Target, the hydrolase-like protein of Orpheovirus IHUMI-LCC2: MADRRLITDETDLHDINIVVVVKDVNKLEEDGFTIDRKIAGSIVCQPPKGYTRKHLVQDDNIIRYQTPTYINKN

Starting nanobody, numbered sequentially along the chain: QVQLQESGGGLVQAGGSLRLSCAASGYTVSTWINGWYRQAPGKEREFVAAIFPNGLLNYADSVKGRFTISRDNAKNTVYLQMNSLKPEDTAVYYCAAYDLTYGISEYWGQGTQVTVSS

Structure prediction before any mutation:
Amino acid sequence: MADRRLITDETDLHDINIVVVVKDVNKLEEDGFTIDRKIAGSIVCQPPKGYTRKHLVQDDNIIRYQTPTYINKN
Amino acid sequence: QVQLQESGGGLVQAGGSLRLSCAASGYTVSTWINGWYRQAPGKEREFVAAIFPNGLLNYADSVKGRFTISRDNAKNTVYLQMNSLKPEDTAVYYCAAYDLTYGISEYWGQGTQVTVSS
């Protein structure tokens, strides 16, 4: 079993692909998100450094989101 | 091992209805993002509908109000109810699944043909 860490509301999501539905795609890029692709009619992106699930909940541009459950320690 | 098996495709007249099924094994449908895509001859594969673990639904504009995605957790199956079918809905329909446990992994079924005659 590989070591894994549960993603919590405080976990830095930098370099982690998340799935979002947004009001304005250009604002994602302006805010420092790296857009990867689309899945399920939604945007796969990597948030900027220091961005957490707490920021997702409070971000007016983010209509809906889904984060992974775990990250690998390494 | 993750497997997705579509069924329920066929020939139907315009205005008719058809229900597609995606039987899933190797994961629990309520824990992943499940969706449907379609590809018509000479066109790119396009998104149709998705259901998220939290129950959120997402539809392409071209099918809103006509198609409904759902899941049956006891049968581990995802459905696409297609009503008011049009000839432009003719395509191979694929079910897809996305595992977000450790990032994003995607899985595809083999496809089922839907043909809508005028």
């Amino acid at each position: 079993m590989a070591d894994r860490r549960l993603i919590t509301d405080e976990t830095d999501l930098h370099d982690i692909n998340i799935v979002v539905v947004v009001k304005d795609v250009n604002k994602l890029e302006e805010d420092g998100f790296t857009i990867d692709r689309k899945i399920a009619g939604s945007i796969v992106c990597q948030p900027p450094k220091g961005y957490t699930r707490k920021h997702l909940v409070q971000d007016d541009n983010i209509i809906r989101y889904q984060t992974p459950t775990y990250i690998n320690k390494n | 091992q993750v497997q997705l098996q579509e069924s329920g495709g066929g020939l139907v007249q315009a205005g008719g209805s058809l229900r597609l099924s995606c039987a899933a094994s190797g994961y629990t449908v309520s824990t992943w993002i499940n969706g449907w895509y379609r590809q018509a001859p000479g066109k790119e594969r396009e998104f149709v509908a998705a259901i998220f673990p939290n129950g959120l639904l997402n539809y392409a504009d071209s099918v809103k109000g006509r198609f409904t995605i759902s899941r049956d957790n006891a049968k581990n199956t995802v459905y696409l109810q297609m009503n008011s079918l049009k000839p432009e809905d003719t395509a191979v329909y694929y079910c897809a699944a996305y595992d977000l446990t450790y990032g994003i992994s995607e899985y595809w079924g083999q496809g089922t043909q839907v043909t809508v005659s005028s």

Every structure and binding outcome here is predicted by computation, not measured.

## Round 1

Would L56I + Y102R give a better predicted binder than the starting sequence?

No, a worse one, so the start remains the parent sequence. In CDR2, either side chain at 56 rests against target R64. In CDR3, Y102 hydrogen-bonds to target R4 and lies against R4 and Y70, whereas arginine only grazes N72 and N74. Binder T101 also loses its hold on target Y70. A positive charge may be unwelcome near R4.

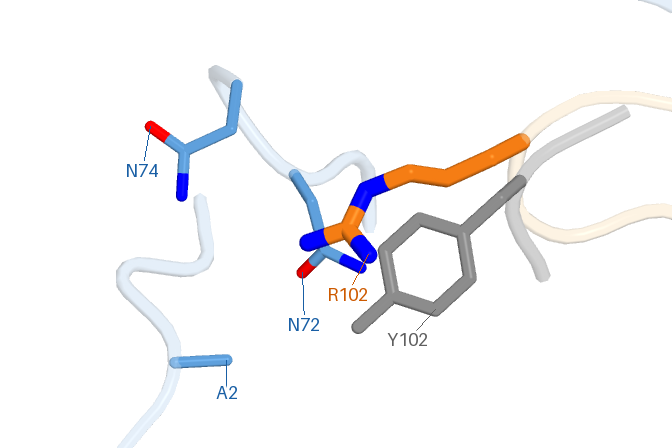
Y102R near target A2, N72 and N74, with the old binder overlaid on the new pose (old side chain gray, new orange, target blue). Throughout, dashed lines are the polar contacts of just the one model drawn; the description keeps to bonds found in a majority of the models.

## Round 2

Does the T28S + L100M variant gain or lose predicted affinity?

It gains affinity and becomes the parent sequence. Position 28, in CDR1, has no lasting target contact either way. In CDR3, M100 keeps leucine's contacts with target V19 and Q66, reaches loop residues T67 and P68, and forms a backbone hydrogen bond with T69. Methionine's longer, flexible chain is the likelier cause, though neither edit is tested alone.

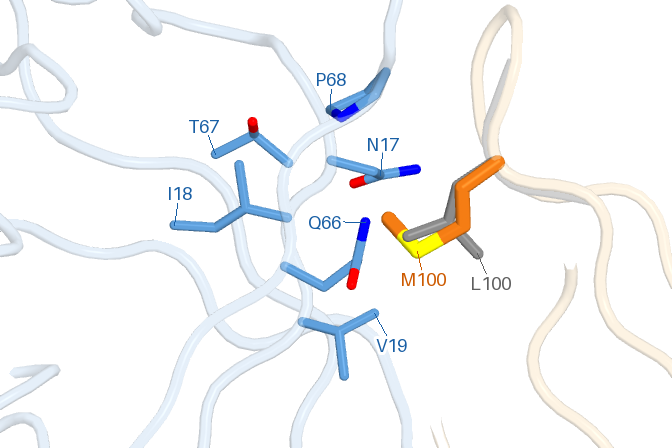
L100M among target V19, Q66, T67 and P68.

## Round 3

Would you expect P53W + N58D to loosen the binder's hold?

Yes, the predicted hold is far looser, and both CDR2 edits are dropped. In the parent sequence, P53 brushes target Q66 and N58 hydrogen-bonds to the backbone of target A40. The variant cannot be placed reliably. Tryptophan's bulk or aspartate's lack of a side-chain hydrogen-bond donor could be responsible.

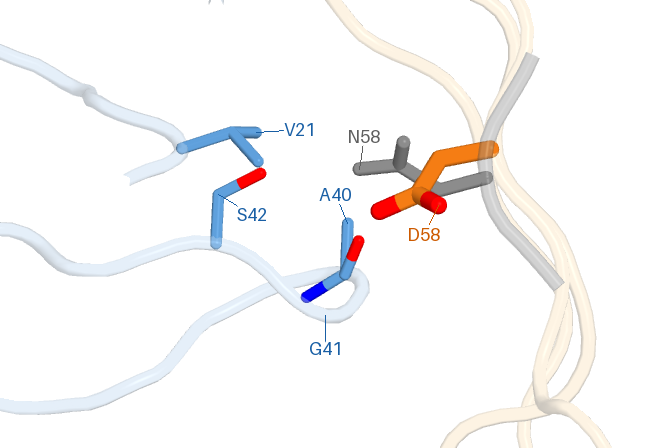
N58D near target A40, G41 and S42.

## Round 4

Would ordering A50F + Y98F get you a better predicted binder?

No, a far worse one, and the parent sequence stays. A50 in CDR2 sits against target A40, and Y98 in CDR3 against target I39. No dependable complex emerges after the edits. A ring replacing alanine's methyl may crowd A40, although the lost tyrosine hydroxyl could also matter.

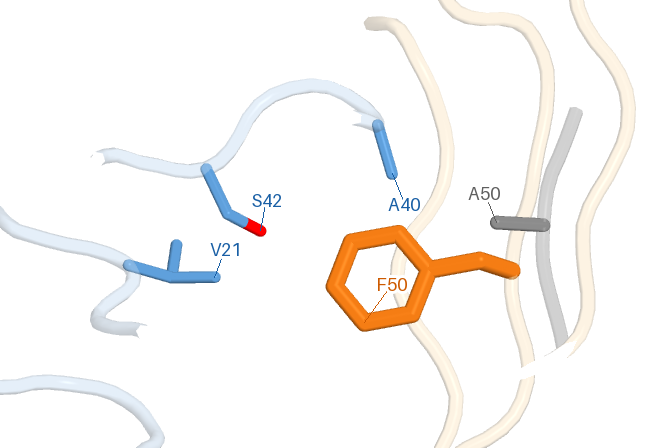
A50F near target V21, A40 and S42.

## Round 5

Is the L56R + Y102V variant predicted to gain or lose affinity?

It gains affinity, and both edits carry forward. R56 still leans on target R64, now bringing like charges together. V102 retains target R4 but gives up tyrosine's contacts with Y70 and K73. These contacts do not explain the gain, though they suggest that 102 needs no aromatic ring.

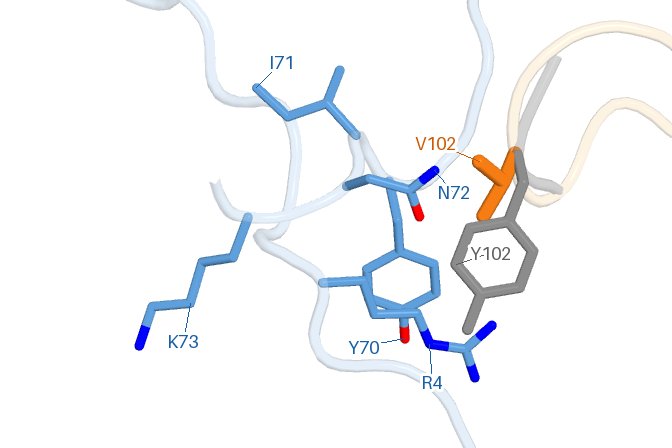
Y102V near target R4, Y70 and K73.

## Round 6

Should Y98G + G103L be expected to loosen the hold?

Yes, greatly, and the parent sequence is kept. The model finds no convincing placement. Glycine removes the ring that covered target I39, while leucine adds bulk where CDR3's G103 only skimmed target P68. Either could unsettle the binding loop.

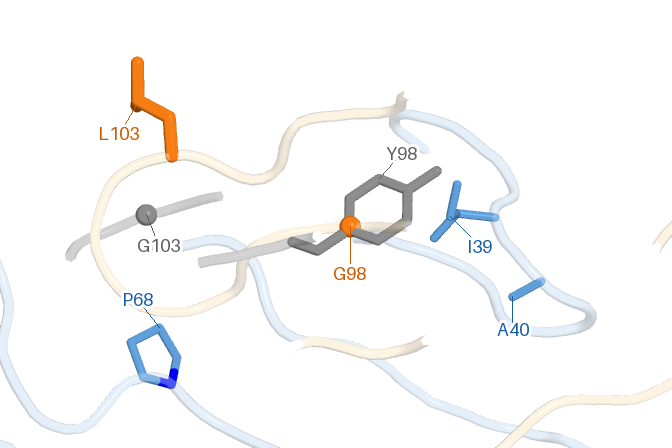
Y98G + G103L with target I39, A40 and P68.

## Round 7

Would S28T + M100L make a better predicted binder?

No, a worse one, so S28 and M100 stay. Position 28 again makes no stable contact. L100 keeps target Q66 and the backbone bond to T69 but loses V19, T67 and P68. Reversing round 2 thus supports the idea that methionine's reach matters.

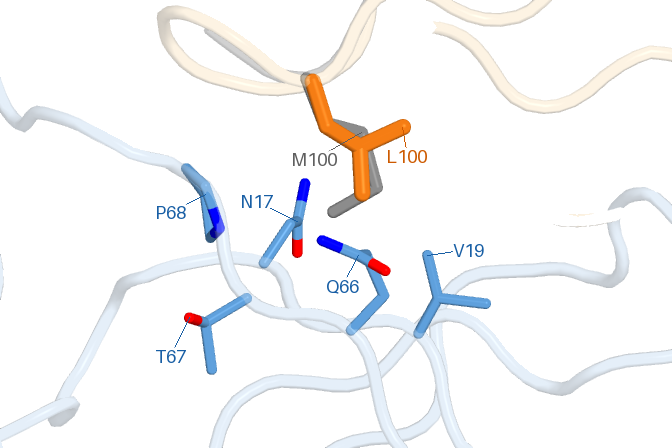
M100L among target V19, Q66, T67 and P68.

## Round 8

Does predicted affinity rise or fall with R56N + Y98W?

It rises, giving a new parent sequence. N56 stays against target R64 without the like charge. W98 spreads a larger ring system over target A40 as well as I39. Binder P53 settles against target Q66, and binder N58 trades its hydrogen bond to the G41 backbone for bonds to S42 and R64. Relieved repulsion and broader nonpolar contact may both contribute.

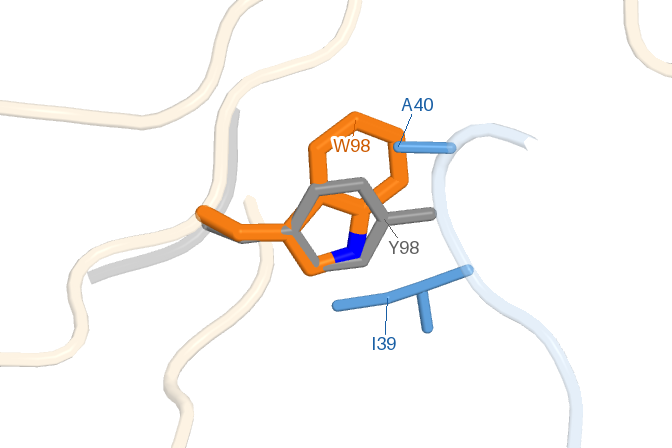
Y98W beside target I39 and A40.

## Round 9

Would you expect I33V + N58T to weaken the grip?

Yes, the modelled grip is far weaker, and neither edit is kept. CDR1's I33 lightly touches target I39, A40 and Q66, while valine brushes only A40. T58 loses asparagine's hydrogen bonds to target A40, S42 and R64. Threonine is polar too, but probably lacks the amide's reach and geometry.

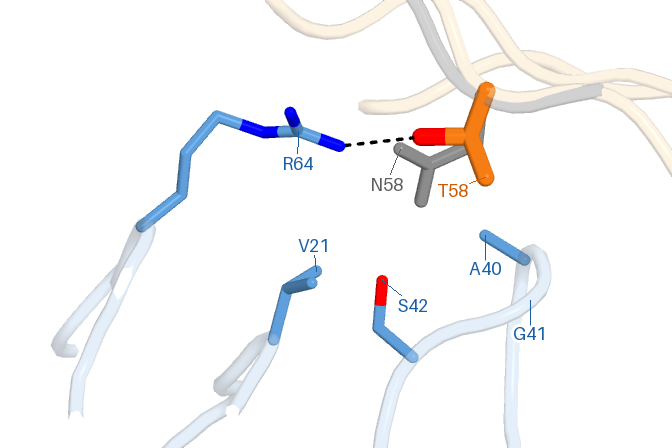
N58T near target A40, G41, S42 and R64.

## Round 10

Would ordering N56L + M100L improve on the parent sequence?

No, the predicted binder is far worse and is discarded. L56 still meets target R64, but binder N58 loses its bond to that arginine and gains one to the G41 backbone. L100 retains only target Q66, losing even the backbone bond to T69. Both CDR2 and CDR3 seem to suffer.

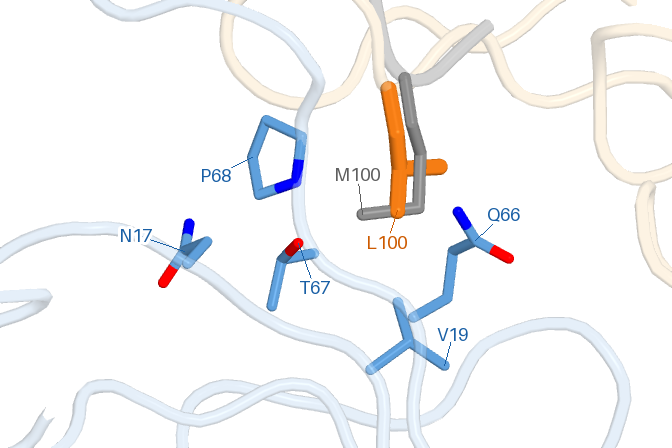
M100L with target V19, Q66, T67 and P68.

## Round 11

Does the W98L + M100V variant gain or lose modelled affinity?

It loses a great deal, so the parent sequence stands. L98 keeps target I39 and finds V19 but leaves A40, as do binder A50, F52 and N58. V100 holds target Q66 and T69 but not V19, T67 or P68. New contacts from binder I33 and Y37 apparently cannot make up for the smaller side chains.

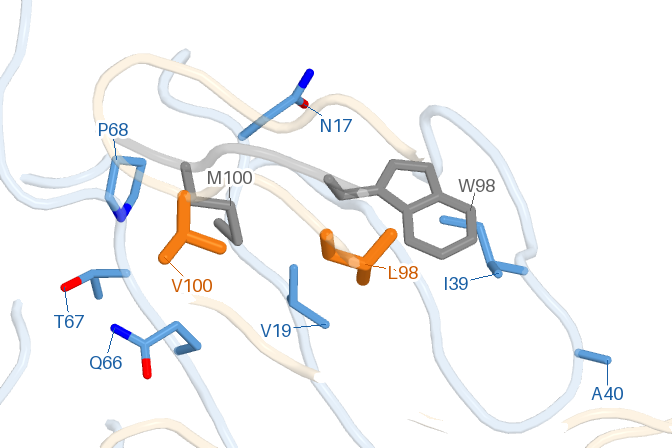
W98L + M100V with target V19, I39, A40, Q66 and P68.

## Round 12

Is L57E + G103A likely to loosen the hold?

Yes, the computed hold loosens sharply, and both edits are dropped. Glutamate at CDR2 position 57 only grazes target R64, as leucine did, forming no salt bridge. Position 103 shifts its faint contacts from target P68 and Y70 to N17 and R37. Binder M100 loses target V19 and T67, and binder F52 loses A40. Even a methyl at 103 may reshape CDR3.

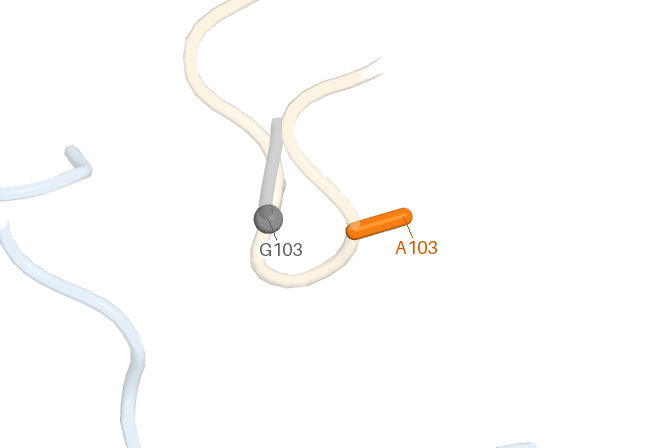
G103A, with no target residue close enough to be drawn.

## Round 13

Would I33V + V102I yield a better predicted binder?

No, a far worse one, leaving the parent sequence unchanged. I102 adds target R4 to valine's contact with Y70. Meanwhile V33 withdraws from target I39 and Q66, and binder M100 loses P68. These small changes hardly explain so large a drop, although I33V also features in round 9's loss.

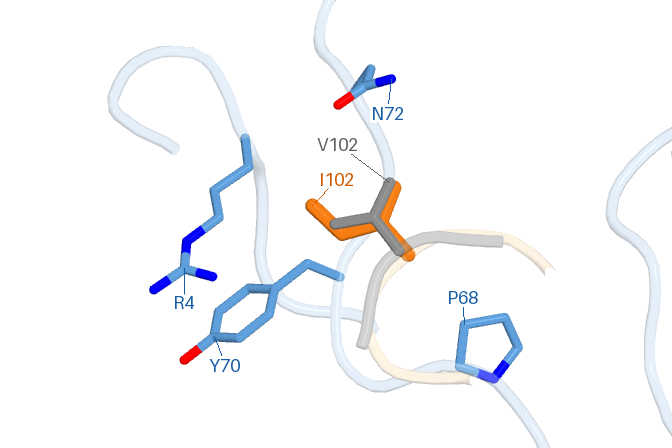
V102I near target R4, P68 and Y70.

## Round 14

Is affinity predicted to rise or fall with F52G + G103N?

It falls steeply, and the variant is set aside. CDR2's F52 covers target V19 and A40, whereas glycine merely brushes Q66. N103 drifts from target P68 and Y70 toward N17 and R37, as alanine did. Uncovering the nonpolar patch and disturbing CDR3 are both plausible costs.

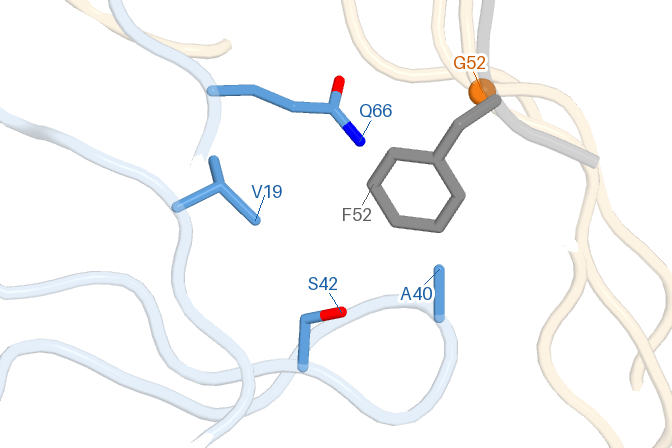
F52G near target V19, A40 and Q66.

## Round 15

Would you expect T101Y + G103I to loosen the hold?

Yes, it is predicted to loosen, so the parent sequence stays. In CDR3, Y101 preserves threonine's backbone bonds to target T69 and Y70 and its contact with Y70, and adds packing and a hydrogen bond with R4. I103 makes no lasting contact. Losing glycine's backbone freedom may outweigh the additions, but tyrosine's own effect is unknown.

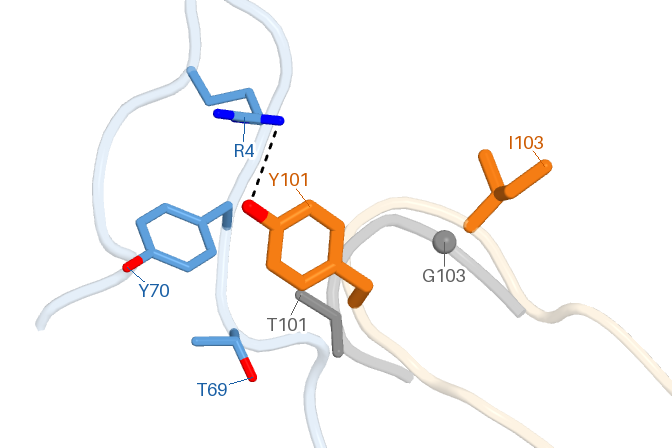
T101Y + G103I with target R4, T69 and Y70.

## Round 16

Would ordering N56L + W98Y get you a better predicted binder?

No, a worse one, so N56 and W98 remain. L56 still touches target R64, while Y98 keeps I39 but loses A40. Binder N58's added bond to the target G41 backbone evidently does not compensate. This fits a preference for tryptophan, without separating it from position 56.

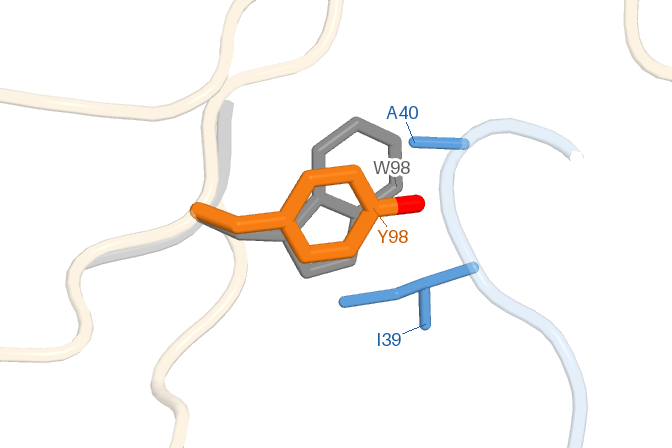
W98Y beside target I39 and A40.

## Round 17

Does the A50M + G103L variant gain or lose predicted affinity?

It loses heavily and is not kept. No trustworthy complex is found. Methionine enlarges the side chain that sat against target A40, and leucine replaces the glycine skimming target P68 and Y70. Crowding at either site would fit rounds 4 and 6.

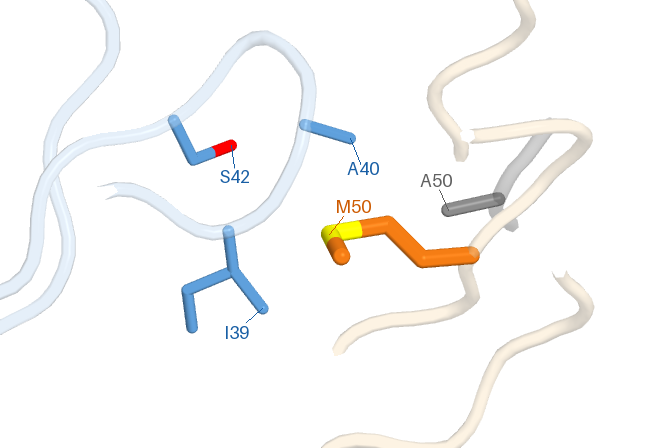
A50M near target I39, A40 and S42.

## Round 18

Should I33V + I104W be expected to loosen the hold?

Yes, the predicted hold is far looser, and the parent sequence is retained. In CDR3, W104 keeps isoleucine's contacts with target I39 and V44 and adds V19, while V33 again brushes only A40. Despite some gains elsewhere, binder F52 loses target A40, N58 its bond to R64, and M100 its bond to T69. The bulky ring may displace the binder, but I33V is equally suspect.

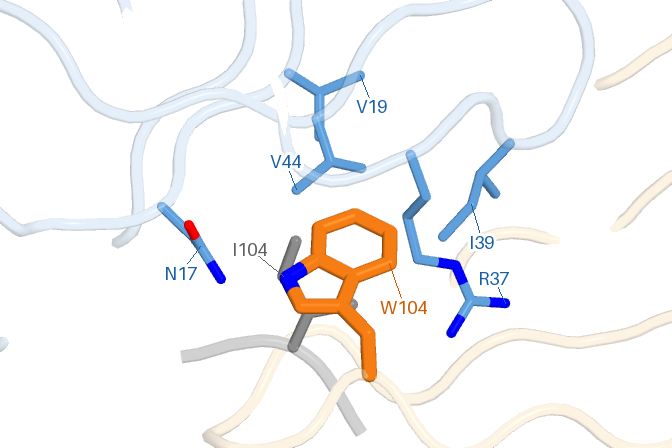
I104W among target V19, I39 and V44.

## The best design and what the predictions favor

The best design comes from round 8 and carries T28S + L56N + Y98W + L100M + Y102V. It is predicted to bind far better than the start, with a confidently modelled interface.

Its sequence: QVQLQESGGGLVQAGGSLRLSCAASGYSVSTWINGWYRQAPGKEREFVAAIFPNGNLNYADSVKGRFTISRDNAKNTVYLQMNSLKPEDTAVYYCAAWDMTVGISEYWGQGTQVTVSS

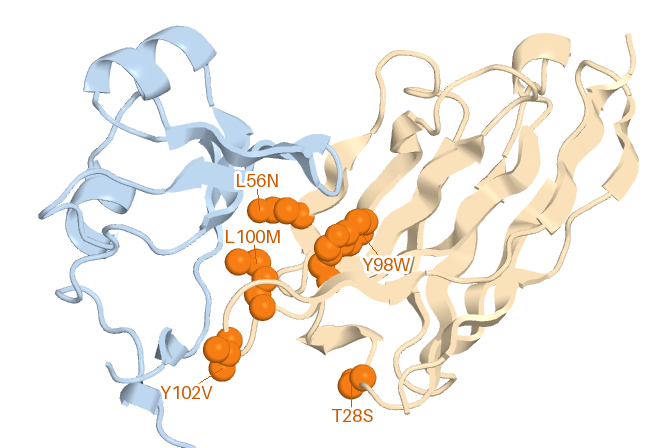
The final complex, with the target pale blue, the binder pale orange and side chains that differ from the start as orange spheres.

The predictions favor nonpolar cover for target V19, I39, A40 and V44: large aromatics at binder 52 and 98, a small alanine at 50, and isoleucine at 104. Framework F47 lies against target A40 and G41, while framework Y37 hydrogen-bonds to the A40 backbone.

Along target Q66 to Y70, they favor a long, flexible methionine at binder 100, backbone hydrogen bonds from 100 and 101, and a compact valine at 102. Near target S42 and R64, they favor neutral amides at binder 56 and 58, with N58 supplying hydrogen bonds.

They disfavor enlarging binder A50, shortening I33 or M100, stripping the ring from 52 or 98, and replacing N58 or G103. Because edits always come in pairs, each preference is an inference, and extra contacts alone do not ensure better predicted binding.